Design review: a helical minibinder for a CdiI immunity protein domain

The target is a CdiI immunity protein domain-containing protein from Pseudomonadota. CdiI proteins protect bacteria from toxins delivered by neighboring cells. The site poses a mixed chemical problem. Acidic target residues (Glu7, Asp20, Glu24, Glu39, Glu70) surround greasy or aromatic ones (Tyr3, Ile6, Cys15, Tyr16, Phe25, Val34), with the basic Arg43 close by. A binder has to answer the charge and also cover the nonpolar surface. All structures and binding effects here are computed, inferred from how a structure prediction model rates each interface, and none are measured.

Target sequence: MTYQNIEALGQLLGCYFHQDWTDEFDSDEAAFQVIVDSEPKERLLAGVKEIDALLAASLPEDELRSLMAESAGCYFDPGSEGLTYEQWLKRARQKFAQA

Starting binder, 94 residues: SAREVARELRRRADRLEAVLEGDEEESRRVLREMDGILNVLKDYVKGNRKLLKQVYSVKWLVKPVAAQKVIIPEDARYLVGDARELVEAVEAAQ

Predicted complex (target, then binder):
Amino acid sequence: MTYQNIEALGQLLGCYFHQDWTDEFDSDEAAFQVIVDSEPKERLLAGVKEIDALLAASLPEDELRSLMAESAGCYFDPGSEGLTYEQWLKRARQKFAQA
Amino acid sequence: SAREVARELRRRADRLEAVLEGDEEESRRVLREMDGILNVLKDYVKGNRKLLKQVYSVKWLVKPVAAQKVIIPEDARYLVGDARELVEAVEAAQ
Repeated sequence: MTYQNIEALGQLLGCYFHQDWTDEFDSDEAAFQVIVDSEPKERLLAGVKEIDALLAASLPEDELRSLMAESAGCYFDPGSEGLTYEQWLKRARQKFAQA
Repeated sequence: SAREVARELRRRADRLEAVLEGDEEESRRVLREMDGILNVLKDYVKGNRKLLKQVYSVKWLVKPVAAQKVIIPEDARYLVGDARELVEAVEAAQ
């Protein structure tokens, strides 16, 4: 199945790491703090489930990058932090789960 | 003004609700107009993080609904509701 449910990730990542996100946030960590402070816990947990499904699919890095950019609307580039998308999504997962 | 842009968005939400079950091509035209209005609105609300997130949340819904082979009325109706909620939030902030 190539279709992935990313509705929660669209709201949690795409709507914050939008095309002008650097006008709002100095770093991905600053954005994550606002996300966890602003979003309901049930959406954060749905985001955790969606990340787990994406990681379990074991997508090639290029495919994961395209999915996050085009379907989730996430404009953050994990390479700016020296990370793959997989590594960055694990960081996001940890942030959402600890909320 | 933000109020005027919100009024334009409300008009499009109302039109979408009116045509979503019967006029596929008009529905798609209204969705494109809503996205354009949302692009303008985001600049007016940039200093208000809650409103800005709501603008992007509505924009995020527009794209997948517009990409459906046949627009699903329930999805479009949900979008109409979210757009109206955004309009009310913008008006309340004025």

Helix 3 of the starting binder supplies most of the modelled interface. Its Arg49 forms a salt bridge with target Glu24, Lys53 pairs with Glu39, Tyr56 reaches Cys15, His18 and Asp20, and Trp60 lies over Glu7 and Gly10. Lys42, in helix 2, pairs with Asp20.

1. The first candidate carries Y56L, in the middle of binder helix 3. Predicted binding is weaker than for the starting design, which remains the current lead. Tyr56 packs against target Cys15 and His18 and hydrogen-bonds to Asp20. Leu56 keeps Cys15, gains Gly14 and has no polar group for Asp20. The binder also shifts, and Lys42 loses its salt bridge with Asp20. Losing polar contact with Asp20 may contribute, though the shift blurs the cause.

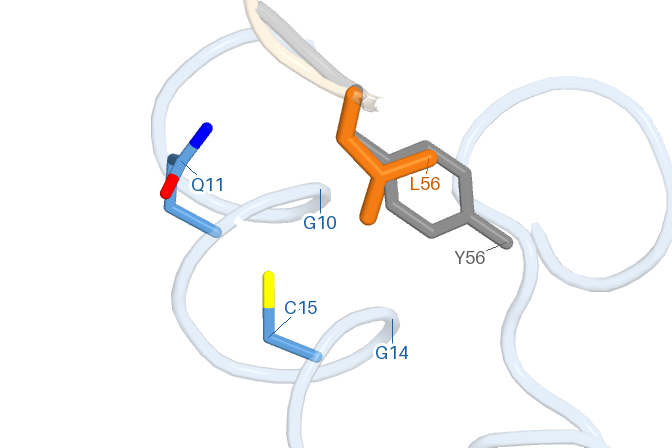
Close-up of Y56L, with the old binder laid onto the new pose: old side chain gray, new one orange, and target residues Gly10, Gln11, Gly14 and Cys15 blue. In every panel, a dashed line is a polar contact in that particular model; some don't hold up in repeat predictions, and the text doesn't count them.

2. The edit is P73A, in binder helix 4. It is computed to be neutral, so the current lead stands. Neither Pro73 nor Ala73 has a steady contact with the target, which fits the absence of any clear effect.

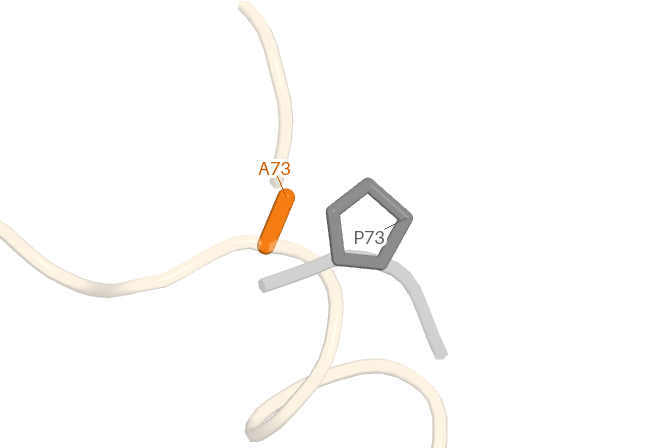
Close-up of P73A, where no target residue is close enough to be drawn.

3. This candidate combines L52I, K53R and Y56Q, all in binder helix 3. Together they are computed to be highly unfavorable, and the lead is unchanged. In the lead, Leu52 touches target Glu24, Lys53 bonds to Gln11 and Glu39 while covering Cys15 and Tyr16, and Tyr56 sits on Cys15 and His18. The model offers no trustworthy placement for the new side chains. Arg53 keeps the positive charge, so charge alone cannot account for the loss, and the three edits cannot be separated.

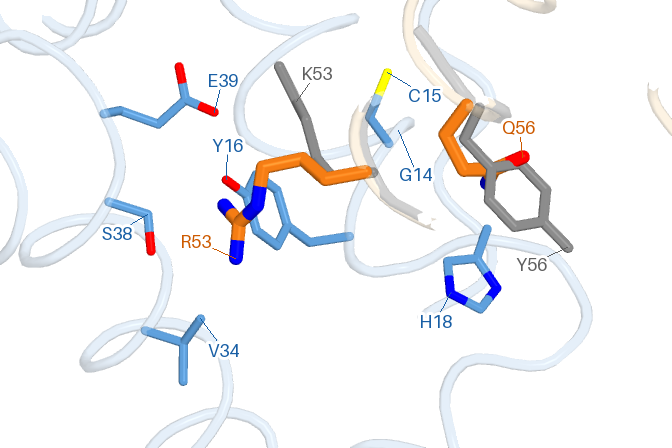
Close-up of K53R and Y56Q, with the variant laid onto the earlier design's pose, near target residues Gly14, Cys15, Tyr16, His18, Val34, Ser38 and Glu39.

4. Here K42Y in helix 2 joins Y56Q and S57D in helix 3. The combination is predicted to weaken binding, and the lead is retained. Lys42 gives up its salt bridge with target Asp20, while Tyr42 hydrogen-bonds to the backbone of Gly14. Gln56 still packs on Cys15 and bonds to the backbone of Ala72, and Asp57 keeps the bond to Gln11 that Ser57 has. The pose moves as well. One plausible factor is charge: the set removes a positive group and adds a negative one opposite an acidic site.

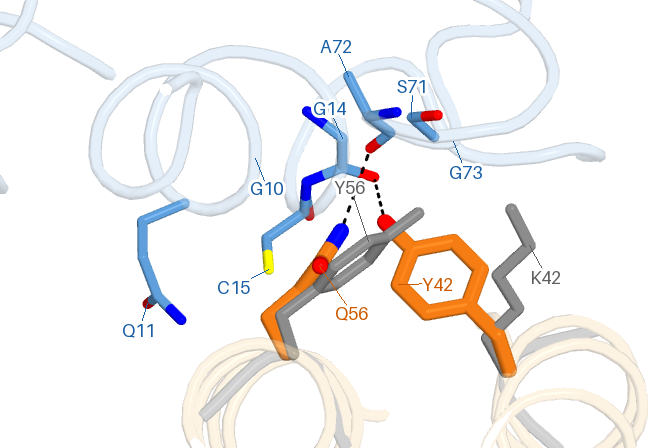
Close-up of Y56Q and K42Y, with the old binder laid onto the new pose, near target residues Gly10, Gln11, Gly14, Cys15, Ser71, Ala72 and Gly73.

5. The single edit is P64Y, toward the end of binder helix 3. Predicted binding is stronger, and P64Y carries forward in the new current lead. Pro64 has no steady target contact, while Tyr64 just reaches target Tyr3. Meanwhile, Tyr56 loses its hydrogen bond to Asp20 and Trp60 loses one to the backbone of Ala72. These contacts do not explain the gain well; a larger side chain within reach of Tyr3 is a tentative reason.

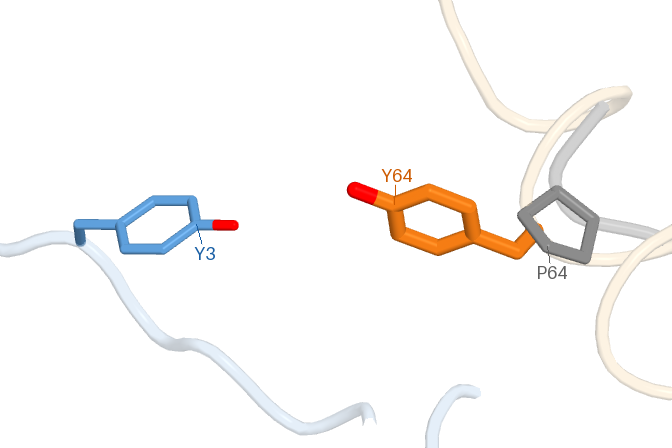
Close-up of P64Y beside target residue Tyr3.

6. Three edits are made to that lead: R11E in helix 1, with R49H and K63Q in helix 3. As a set they are computed to be unfavorable, so the lead stays. Position 11 touches nothing on the target before or after. Arg49 has a salt bridge with target Glu24 and covers Phe25 and Val34; His49 keeps a hydrogen bond to Glu24 but loses Val34. Lys63 bonds to the backbone of Glu70, and Gln63 makes no steady contact. Reduced positive charge facing acidic residues is a likely contributor, but the shares of the individual edits are unknown.

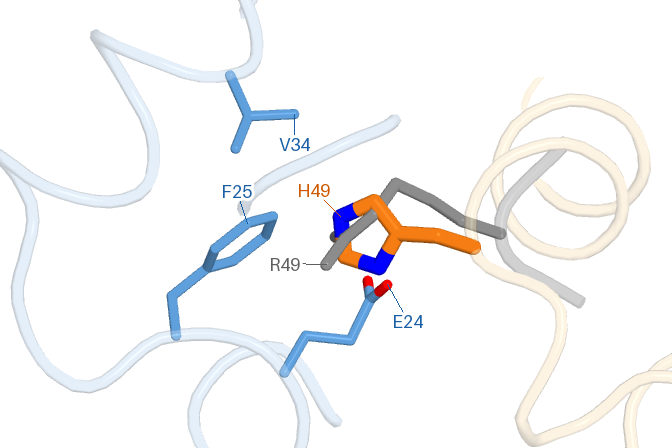
Close-up of R49H near target residues Glu24, Phe25 and Val34.

7. K53Q, in binder helix 3, is tested alone. It is predicted to weaken binding greatly, and the lead is kept. Lys53 forms a salt bridge with target Glu39, hydrogen-bonds to Gln11 and packs on Cys15 and Tyr16, despite the like charge of nearby Arg43. With Gln53 the model no longer settles on a dependable interface, so the new contacts cannot be read. Gln is polar but uncharged, and the lost pairing with Glu39 is a reasonable inference for the damage.

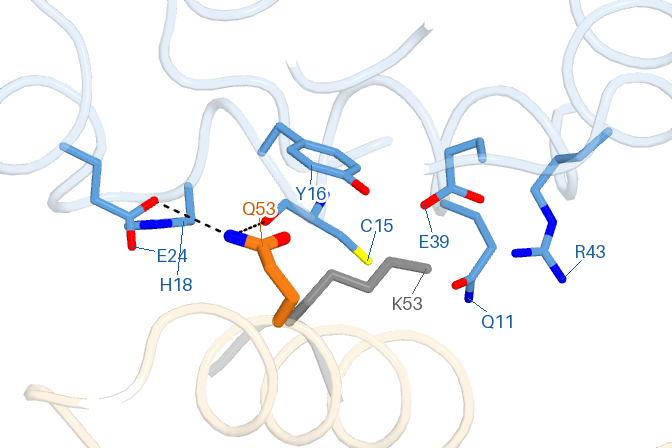
Close-up of K53Q near target residues Gln11, Cys15, Tyr16, His18, Glu24, Glu39 and Arg43.

8. R49V, L52T and Y56A come together on one stretch of binder helix 3. Predicted binding is far weaker, leaving the lead in place. Before the edits, Arg49 pairs with target Glu24 and covers Phe25 and Val34, Leu52 makes slight contact with His18 and Glu24, and Tyr56 packs on Cys15 and His18. Afterwards no reliable arrangement emerges. The set removes a charge and much side-chain bulk, either of which could matter; the bundle cannot say which.

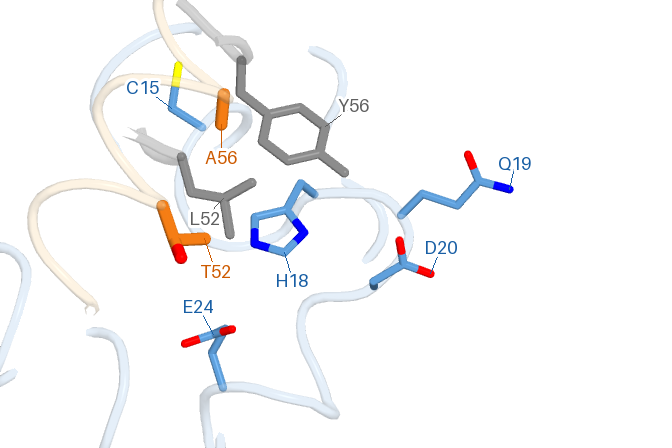
Close-up of Y56A and L52T near target residues Cys15, His18, Gln19, Asp20 and Glu24.

9. R49Y changes only position 49 of the binder. This edit is computed to be strongly unfavorable, and the lead does not change. Arg49 offers both a positive end for target Glu24 and a long chain lying on Phe25 and Val34. Tyr49 is large and aromatic but carries no positive charge, and the model does not place it with confidence. The likely lesson is that bulk does not replace charge beside Glu24.

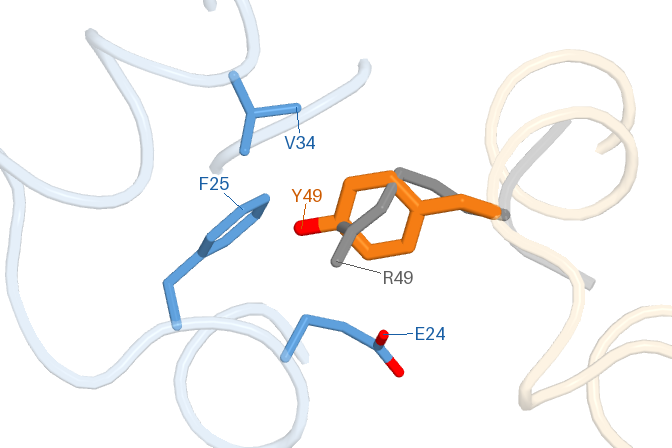
Close-up of R49Y near target residues Glu24, Phe25 and Val34.

10. Y78F removes a hydroxyl in binder helix 4. Predicted binding is essentially unchanged, so the lead remains. Tyr78 has no steady target contact, and Phe78 only grazes target Glu7. The hydroxyl seems to do little at this edge of the interface.

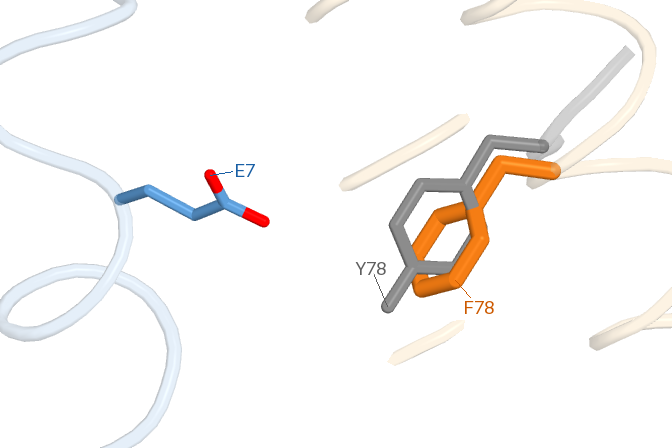
Close-up of Y78F near target residue Glu7.

11. L52Y, K53H and W60L are made together in binder helix 3. The trio is predicted to weaken binding severely, and the lead holds. Leu52 has only light contact with target His18 and Glu24. Lys53 carries the Gln11 and Glu39 bonds, and Trp60 packs on Ile6, Glu7 and Gly10 while bonding to the backbone of Ser71. None of the replacements receives a credible pose. His53 is shorter than Lys and usually less charged, which may weaken the pairing with Glu39, but Leu60 also gives up an aromatic ring, so the blame stays shared.

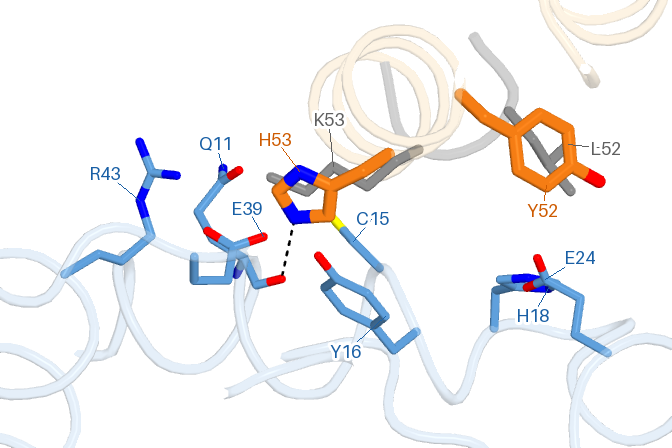
Close-up of K53H and L52Y near target residues Gln11, Cys15, Tyr16, His18, Glu24, Glu39 and Arg43.

12. L61F enlarges a side chain in binder helix 3. It is computed to be highly favorable, and L61F joins P64Y in the new current lead. Leu61 has no steady contact with the target, whereas Phe61 packs against target Glu7. The bigger aromatic ring probably covers more surface, although this one new contact seems modest for so large an effect.

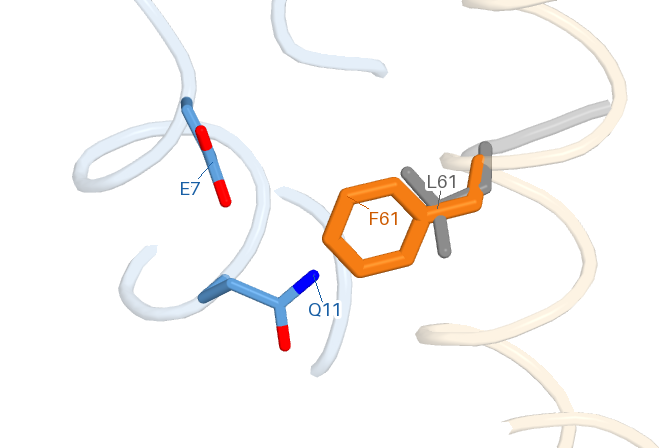
Close-up of L61F near target residues Glu7 and Gln11.

13. S57W and A67K, in helix 3, arrive with D82E in helix 4. The set is predicted to strengthen binding, and all three edits carry forward. Ser57 hydrogen-bonds to target Gln11, while Trp57 packs on Glu7, Gln11 and Cys15. Ala67 rests on Tyr3, while Lys67 forms a salt bridge with Glu70 and a bond to its backbone. Position 82 touches nothing either way. Lys46 loses its salt bridges with Asp20 and Asp23. Added aromatic cover and a new charge pair are both plausible sources of the gain, which cannot be divided between them.

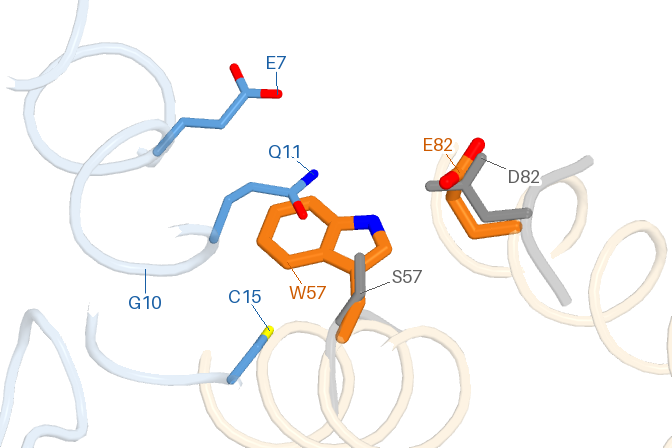
Close-up of S57W and D82E near target residues Glu7, Gly10, Gln11 and Cys15.

14. W57S, Y64M and Q94L are applied to this lead, with Lys67 left in place. The combined effect is computed to be neutral, and the lead is not replaced. Ser57 recovers the bond to target Gln11 but loses the packing of Trp57. Met64 still covers Tyr3 and adds Ser71, though it loses the hydrogen bond Tyr64 makes to the backbone of Tyr3. Position 94 has no steady contact. Trp60 and Phe61 both regain packing on Glu7, which may offset the losses, so the need for Trp57 is unproven.

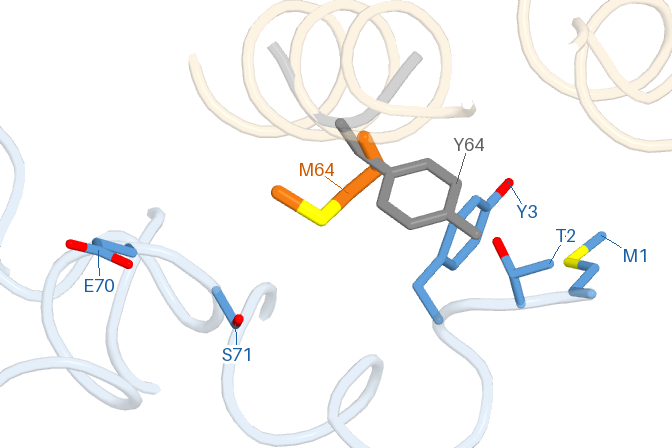
Close-up of Y64M near target residues Met1, Thr2, Tyr3, Glu70 and Ser71.

15. Y78K puts a positive charge at the helix 4 position seen earlier. Predicted binding is weaker, and the lead stays. Tyr78 lightly touches target Tyr3 and Glu7; Lys78 retains only the touch on Tyr3 and forms no salt bridge with Glu7. Binder Asp75 also stops packing on Tyr3, while Trp57 gains Tyr3 and Gly10. Losing an aromatic side chain beside Tyr3 may explain part of this.

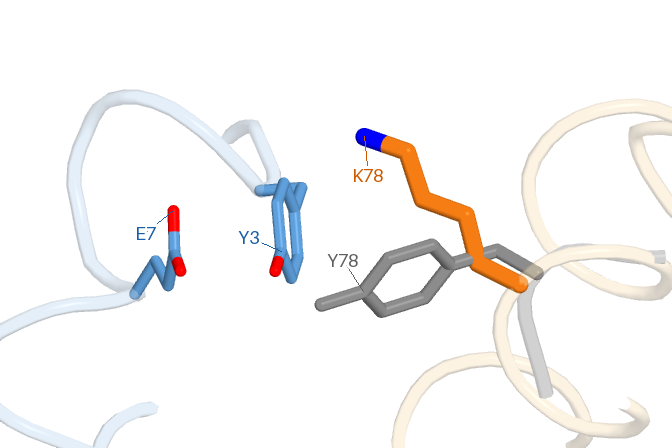
Close-up of Y78K near target residues Tyr3 and Glu7.

16. Y56L returns, now in the much-changed lead. This time it is computed to be neutral, and the lead keeps Tyr56. Leu56 holds the packing on target Cys15 and His18 but loses the hydrogen bond to Asp20. Arg49 drops Phe25 yet adds Tyr16 and a bond to the backbone of Cys15. Retained nonpolar cover probably makes the loss of the hydroxyl tolerable here.

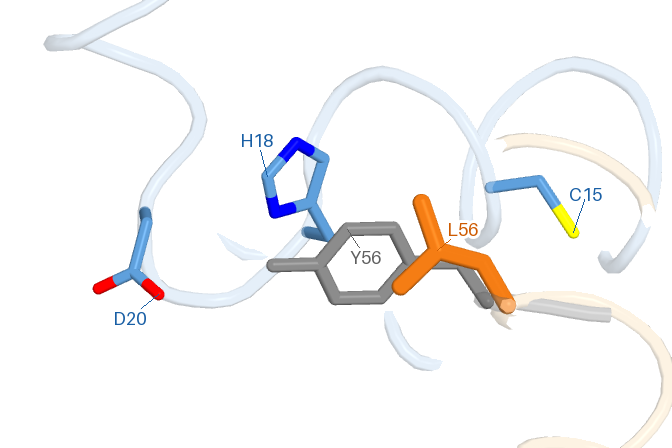
Close-up of Y56L near target residues Cys15, His18 and Asp20.

The overall best is the lead from candidate 13, carrying S57W, L61F, P64Y, A67K and D82E. Its predicted binding is far stronger than that of the starting design.

Final binder: SAREVARELRRRADRLEAVLEGDEEESRRVLREMDGILNVLKDYVKGNRKLLKQVYWVKWFVKYVAKQKVIIPEDARYLVGEARELVEAVEAAQ

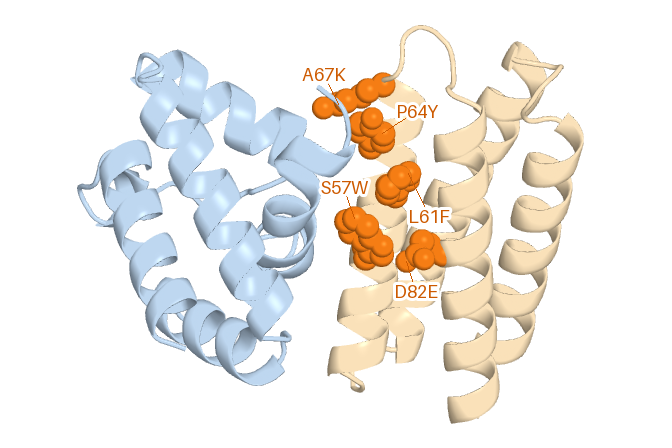
The whole final complex, with the target pale blue, the binder pale orange and the side chains that differ from the start shown as orange spheres.

What this target wants, according to the predictions, is a binder helix 3 that combines fixed positive charges with broad nonpolar cover. Position 53 favors Lys, facing target Glu39 and Gln11: Gln alone is very costly, and Arg and His appear only in poor combinations. Position 49 favors Arg beside Glu24, Phe25 and Val34; Tyr alone fails badly in the model, while His and Val come in weaker sets.

Near Tyr3 and Glu7, the predictions favor Phe at 61, the clearest single gain. A large side chain at 64 also helps, with Tyr better than Pro and Met possibly adequate. At 78, Tyr and Phe look equivalent and Lys worse. Position 56 needs to cover Cys15 and His18; Tyr is the safer choice, since the cost of Leu depends on the rest of the design. Lys67 plausibly helps by pairing with Glu70, and Trp57 may help, but neither is tested alone. Keeping Trp60 and Lys42 is prudent, though their replacements are seen only in combinations.

The main things to avoid are removing positive charge opposite the acidic residues and changing several helix 3 contacts at once.